Binding a bacterial copper ion binding protein with a helical minibinder

The starting design was a 91-residue minibinder of four helices, set with its first two helices against a copper ion binding protein from Bacillota. The target sequence may represent a single domain of that protein.

Target: MKTITITIEGMMCQHCETRVQNAVMALDGVTSCEASAKNNQAVITFDETKVKEENINETIEEVGYEVK

Starting design: SKRRKLERFERIASMLLRELEAGDLHPEEFFGMFSVLRNQLERIDSKREAVREAIARFDRLRARRDSASVEERRAVAAFFLEVVRELLREQ

Backbone model:
Amino acid sequence: MKTITITIEGMMCQHCETRVQNAVMALDGVTSCEASAKNNQAVITFDETKVKEENINETIEEVGYEVK
Amino acid sequence: SKRRKLERFERIASMLLRELEAGDLHPEEFFGMFSVLRNQLERIDSKREAVREAIARFDRLRARRDSASVEERRAVAAFFLEVVRELLREQ
Repeated sequence: MKTITITIEGMMCQHCETRVQNAVMALDGVTSCEASAKNNQAVITFDETKVKEENINETIEEVGYEVK
Repeated sequence: SKRRKLERFERIASMLLRELEAGDLHPEEFFGMFSVLRNQLERIDSKREAVREAIARFDRLRARRDSASVEERRAVAAFFLEVVRELLREQ
């Protein structure tokens, strides 16, 4: 299990946080995702044998935000 | 690839436009997410006149976001979509 913090541009409110969390949690191998619009970040814990950081980044960008 | 980036842009902008039309997109969400899209398109092709016009229209609306109507936001979003679809036809 690995925990990362990703800086995310474009999250402005709680609805944005939910959009990121739902998309990331749908990935097989992600165990938690706490998105914070206030802090412009998400803290994500995942099984690195099932999912890679680059897959998480792509998922966030696909829903309309930018990973820094 | 340029094509893949434009396809993603088109999908996201289309989704946002649908949410705006349904009344499901708060103005803060619109401007936050479209600011990301605007910056992405600028990086993809900043020299094309239509791209520069789309960016200028968004930037002018963002400068007065407190008075921006749903229809004005829709018009800017629709223009971005038109430009991106034209770029995709060229790919």

All structures here were modeled, and every verdict on binding is a prediction from those models, with nothing measured.

On helix 1, binder R8 formed salt bridges with target E58, E61 and E62, binder R11 with target E62, and binder E19 with target R19. Binder I12 lay against target E62 and G64. On helix 2, binder E29 rested on target H15 and C16, binder M33 covered target R19, G64 and Y65, binder V36 met target E9, and binder R43 paired with target E66. This design served as the first lead, and each candidate was made by changing the current lead.

The first candidate, E28->G, was predicted to bind better. The glutamate on helix 2 had only brushed target M12, while the glycine lay lightly against target M12, C13 and C16. Removing a charged side chain may have let the helix settle more comfortably beside these sulfur-bearing residues. This candidate became the current lead.

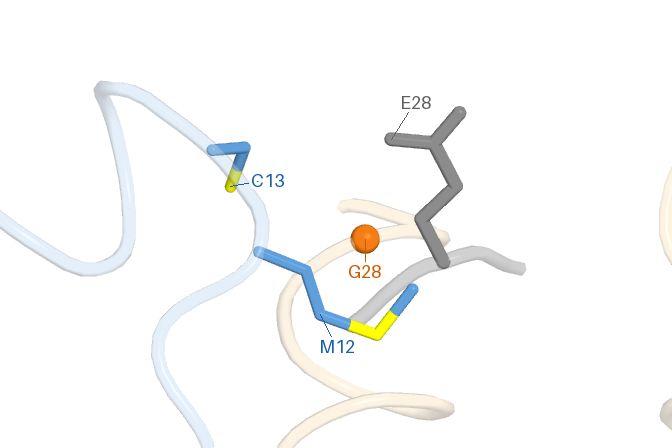
E28->G beside target M12 and C13, with the old side chain in gray, the new residue in orange and target residues in blue. Here and below, any dashes link polar atoms that lie close in one sampled model; a bond that most other predictions lack is treated as absent in the text.

With E71->A, predicted affinity was about the same. Neither residue at this helix 4 position kept in contact with the target, so losing the charge probably mattered little to the interface. The change was not kept.

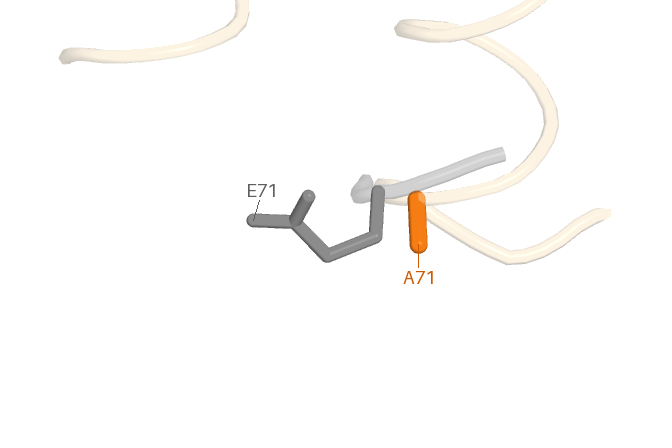
E71->A, with no target residue near enough to be drawn.

The combination L25->Y + G32->A + L41->F + F79->Y ranked far lower. In the lead, binder loop residue L25 grazed target R19, and binder G32 on helix 2 grazed target G10 and M12. Binder L41 and F79 had no lasting contact. The candidate could not be placed reliably on the target. Even a methyl group may crowd position 32, but no change was tested alone.

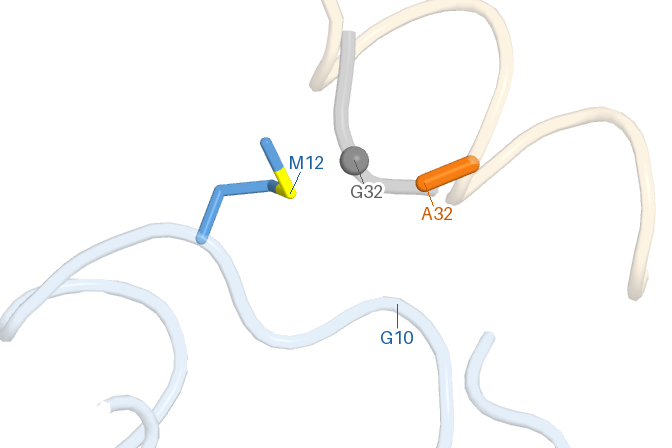
G32->A beside target G10 and M12.

H26->V was predicted to impair binding severely. The histidine, in the loop before helix 2, had leaned on target H15, and with valine no dependable bound arrangement emerged. A short, branched side chain probably could not reproduce the fit of a flat, polar ring.

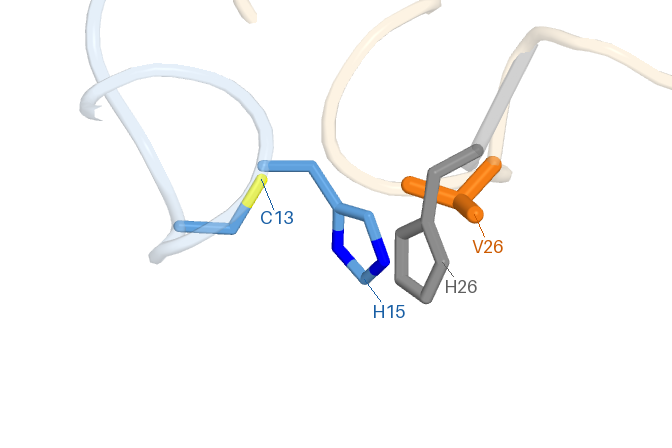
H26->V, overlaid on the lead's pose, with target C13 and H15.

A candidate carrying M15->L + H26->Q + G32->Q + R65->Y was expected to be a much weaker binder. Binder H26 had made the firmest contact of the group, with target H15. The others were marginal: binder M15 with target R19 and V63, binder G32 with target G10 and M12, and binder R65 with target M12. The new complex was too uncertain to interpret. Loss of the histidine ring and added bulk at position 32 were both plausible causes.

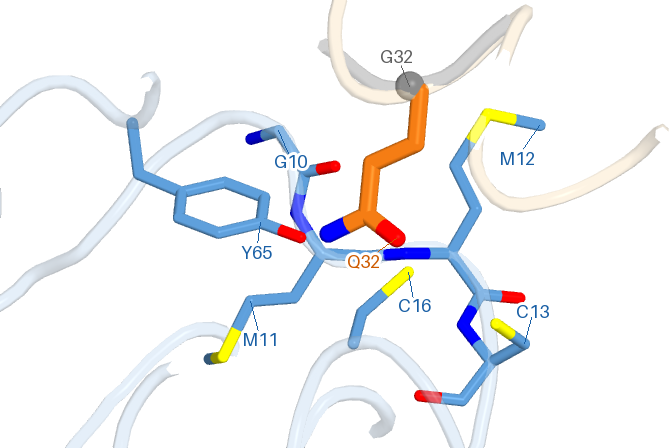
G32->Q, overlaid on the lead's pose, with target G10 through C13, C16 and Y65.

M33->L was predicted to improve binding greatly. In the current lead, this helix 2 methionine lay against target R19 and Y65. Leucine kept those contacts and also covered target G64. Being branched and less flexible, it may have fitted more snugly on the surface formed by the arginine stalk, glycine backbone and tyrosine ring. The change was carried forward alongside G28.

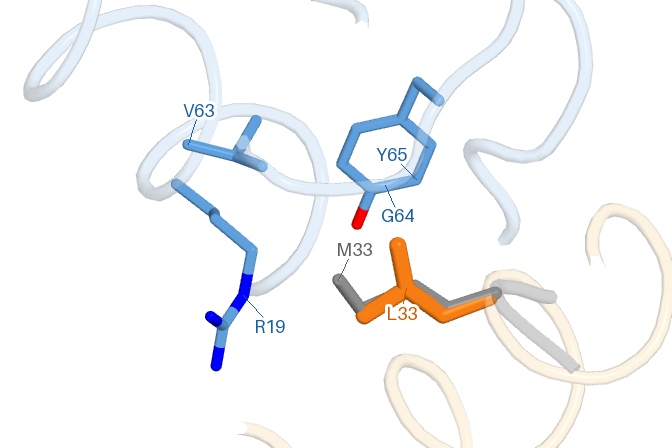
M33->L among target R19, V63, G64 and Y65.

Predicted affinity was far lower after E29->Q. By this stage binder E29 both rested on target H15 and C16 and formed a salt bridge with target R19. The glutamine candidate had no convincing placement on the target. Since glutamine has nearly the same shape, the missing negative charge was the likely cause.

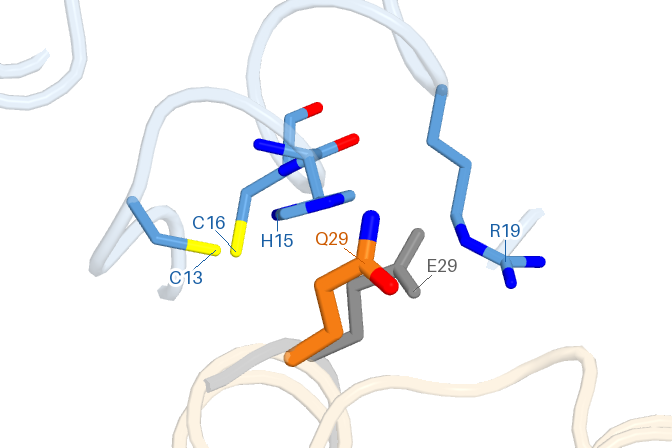
E29->Q, overlaid on the lead's pose, with target C13, H15, C16 and R19.

The set F9->M + F34->A + I44->L + F58->Y ranked higher. None of the original residues had steadily engaged the target, and among the replacements only Y58, on helix 3, just reached target M12. Elsewhere, binder R8 came to lie against target E61, binder V36 gained contact with target Y65, and binder I12 shifted from target E62 to V63. Repacking within the binder may have adjusted how its helices met the target, although no single change could be credited. The whole set passed into the current lead.

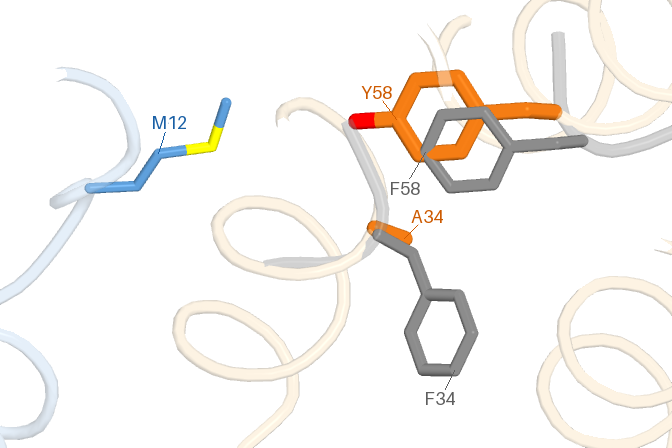
F58->Y and F34->A, shown with target M12.

Y58->T left predicted binding essentially unchanged. Threonine gave up the tyrosine's faint contact with target M12, and binder L33 lost its contact with target R19. This suggested that the tyrosine's reach to the target was not essential to the preceding gain. The lead retained Y58.

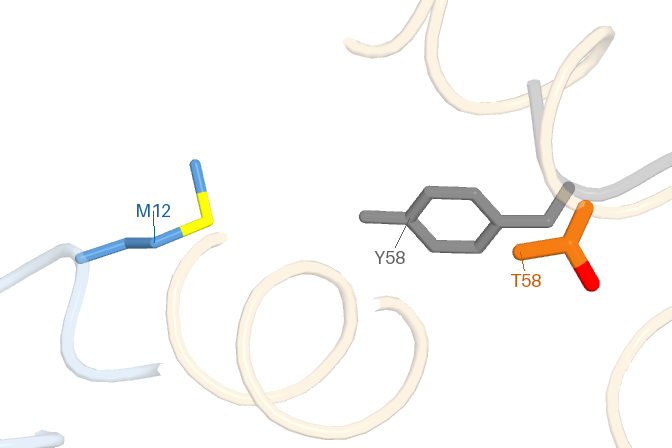
Y58->T, shown with target M12.

The R74->K candidate ranked about level with the lead. It exchanged one positive side chain for another on helix 4, where neither had a persistent partner on the target. It was not adopted.

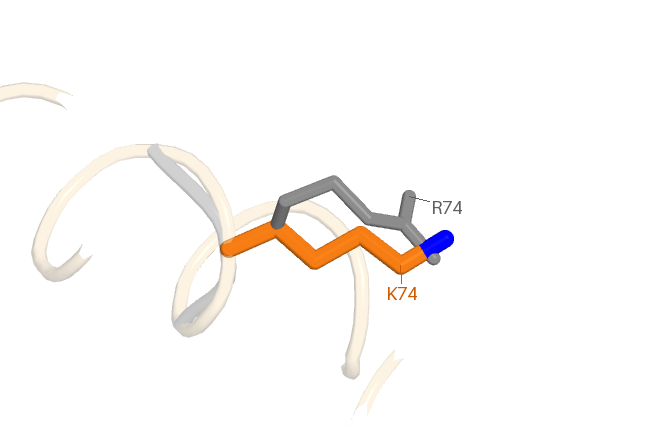
R74->K, with no target residue close enough to appear.

A13->S + E29->Q + S35->G + E49->A was predicted to bind far worse. Binder A13 and E49 had no stable contacts across the interface, and binder S35 only skimmed target G10 and M12. No trustworthy complex was obtained. The set included the glutamine that removes binder E29's pairing with target R19, a change already very costly alone. That may have been sufficient, though a glycine at position 35 could also have loosened helix 2.

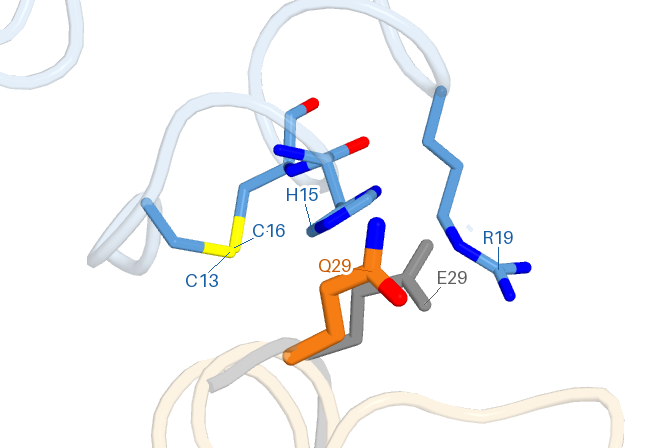
E29->Q from this set, overlaid on the lead's pose, with target C13, H15, C16 and R19.

For M15->R + H26->P + L33->Q + R62->A, predicted affinity was much lower. Binder R15 made hydrogen bonds to the backbone of target E62 and V63, but brought its positive charge close to target R19. Binder P26 still lay against target H15, without the hydrogen bond that histidine made in the current lead. Binder Q33 stayed on target G64 and Y65 and hydrogen bonded to the tyrosine, but lost target R19. Binder A62 lacked the arginine's contact with target M12.

Beyond the changed sites, binder R8 lost its salt bridge to target E58 while settling against target E62, and binder I12 left target V63. The new hydrogen bonds apparently could not offset the repulsion and lost contacts, though the share of each change was unknown.

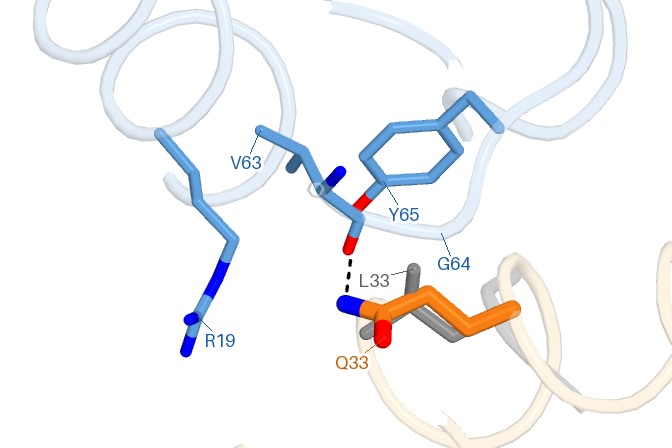
L33->Q among target R19, V63, G64 and Y65.

E29->N was expected to give a weaker binder. Asparagine preserved the contacts with target H15 and C16 but not the salt bridge to target R19, and binder M15 replaced binder I12 against target V63. The result again pointed to the value of the charge. The contacts did not explain why asparagine cost less than glutamine had.

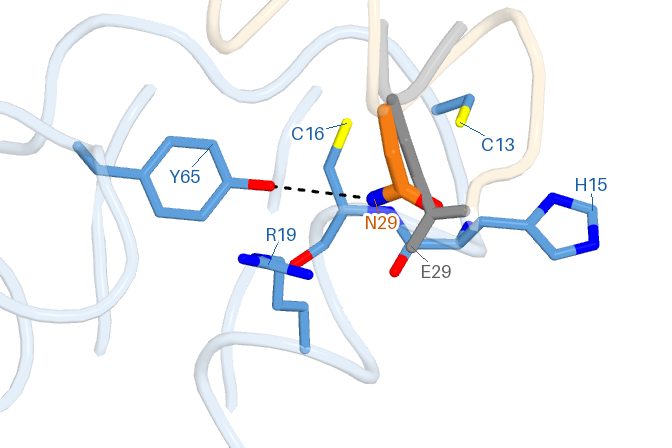
E29->N with target C13, H15, C16, R19 and Y65.

With N39->Y, the design ranked far lower. This helix 2 asparagine had no regular contact with the target, and the tyrosine candidate could not be positioned with confidence, so the contacts offered no explanation. One possibility was that the large ring lacked room near target E9.

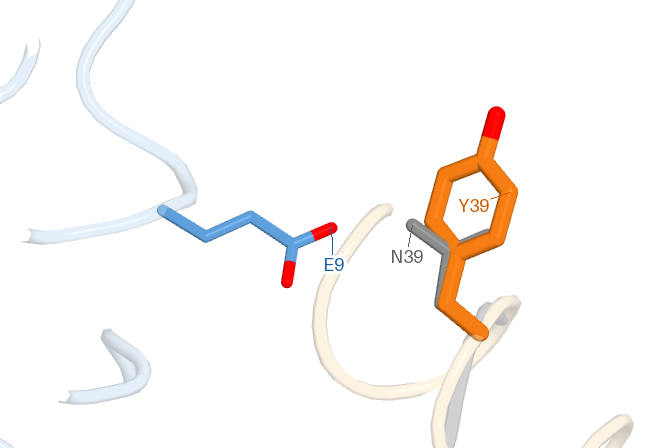
N39->Y, overlaid on the lead's pose, with target E9.

F31->D was predicted to impair binding sharply. Both side chains made only glancing contact with target M12, but binder R8 lost its salt bridge to target E58 and binder L33 parted from target R19. Replacing an aromatic ring on helix 2 with a small acid may have disturbed the binder's own packing, with effects spreading across the interface.

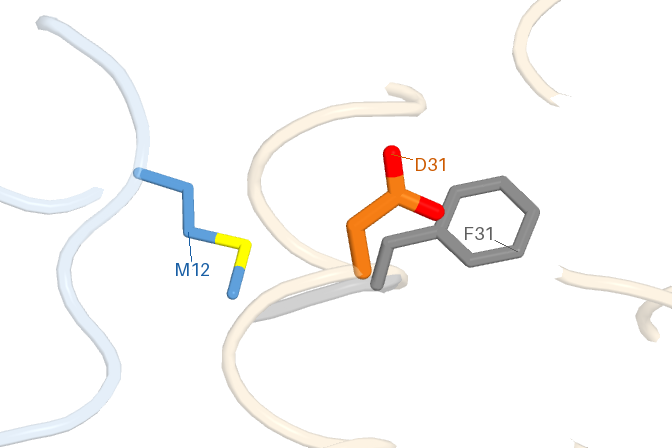
F31->D beside target M12.

The H26->K candidate was predicted to bind much worse. Binder H26 had offered target H15 both a close-fitting surface and a hydrogen bond, and with lysine the binding geometry was uncertain. As with valine, the likely shortcoming was the absence of a compact ring able to do both jobs.

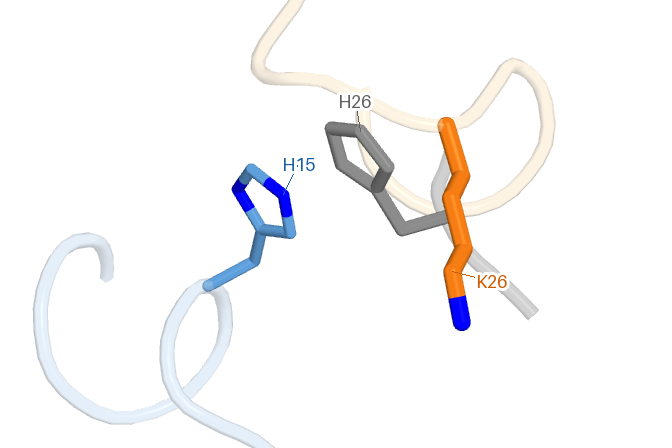
H26->K beside target H15.

Together, R8->K + E19->D + E29->K + Y58->Q gave a far lower predicted affinity. In the lead, binder R8 bridged target E58, E61 and E62, binder E19 and E29 both paired with target R19, and binder Y58 brushed target M12. The candidate yielded no reliable complex. Reversing the charge at position 29 was a likely contributor, but the shorter acid at 19 and the loss of arginine's broad charged group at 8 could also have mattered.

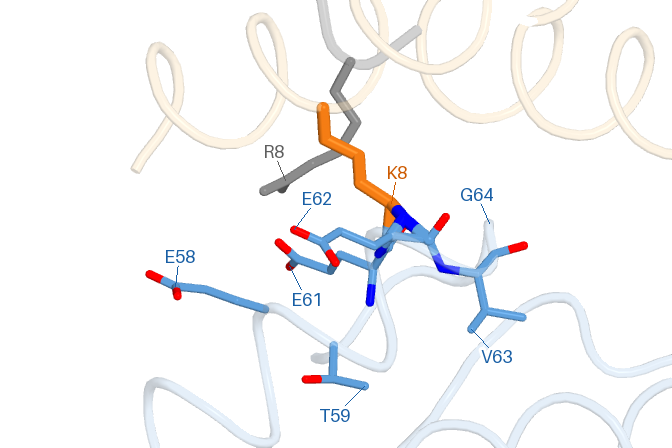
R8->K with target E58, T59 and E61 through G64.

E29->Y was expected to make a much weaker binder. The glutamate had fitted against target H15 and C16 while pairing with target R19, and the tyrosine candidate found no well-defined seat. Like the amides, tyrosine lacked the negative charge, and its bulk may have added crowding.

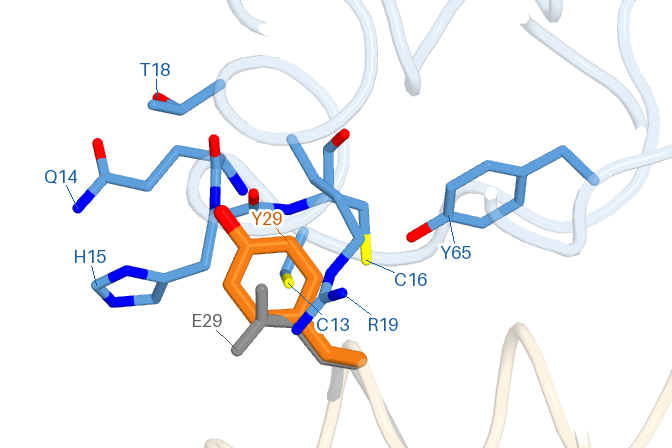
E29->Y, overlaid on the lead's pose, with nearby target residues including H15, C16, R19 and Y65.

The best design overall carried E28->G + M33->L + F9->M + F34->A + I44->L + F58->Y. It was predicted to bind far better than the starting design, and its interface was modeled with confidence.

Final design: SKRRKLERMERIASMLLRELEAGDLHPGEFFGLASVLRNQLERLDSKREAVREAIARYDRLRARRDSASVEERRAVAAFFLEVVRELLREQ

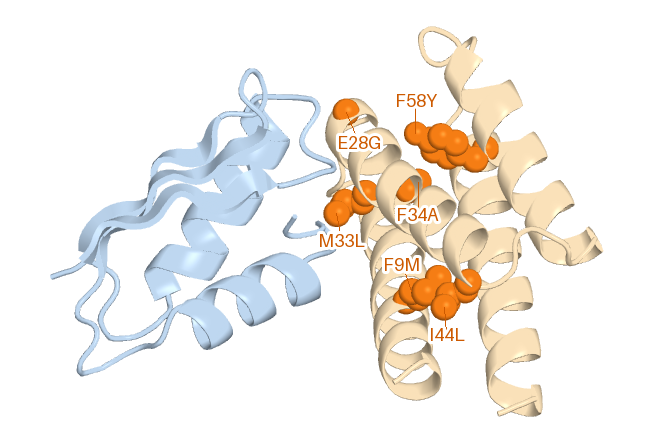
The final complex, with the target in pale blue, the binder in pale orange and side chains that differ from the start as orange spheres.

Against this target, the predictions favored a binder that closely complemented target H15, C16, R19, G64 and Y65. Single changes gave the clearest support for histidine at binder position 26 against target H15, glutamate at 29 to pair with target R19, and leucine at 33 over target R19, G64 and Y65. Glycine was preferred to glutamate at 28. Around this center, binder R8 and R11 met the target's acidic helix, binder E19 paired with target R19, and binder R43 paired with target E66 despite the nearby positive charge of target K68. Further packing came from binder I12 on target V63 and G64, binder V36 on target Y65, and binder R62 on target M12, although these surrounding positions were never tested singly.

The predictions disfavored removing the charge at binder position 29, replacing the histidine at 26, or introducing aspartate at 31 or tyrosine at 39. Larger residues at 32 and a positive charge near target R19 were also suspect, but appeared only in combinations. Changes at 71 and 74 made little difference, whereas a group of hydrophobic replacements largely outside the interface improved predicted binding.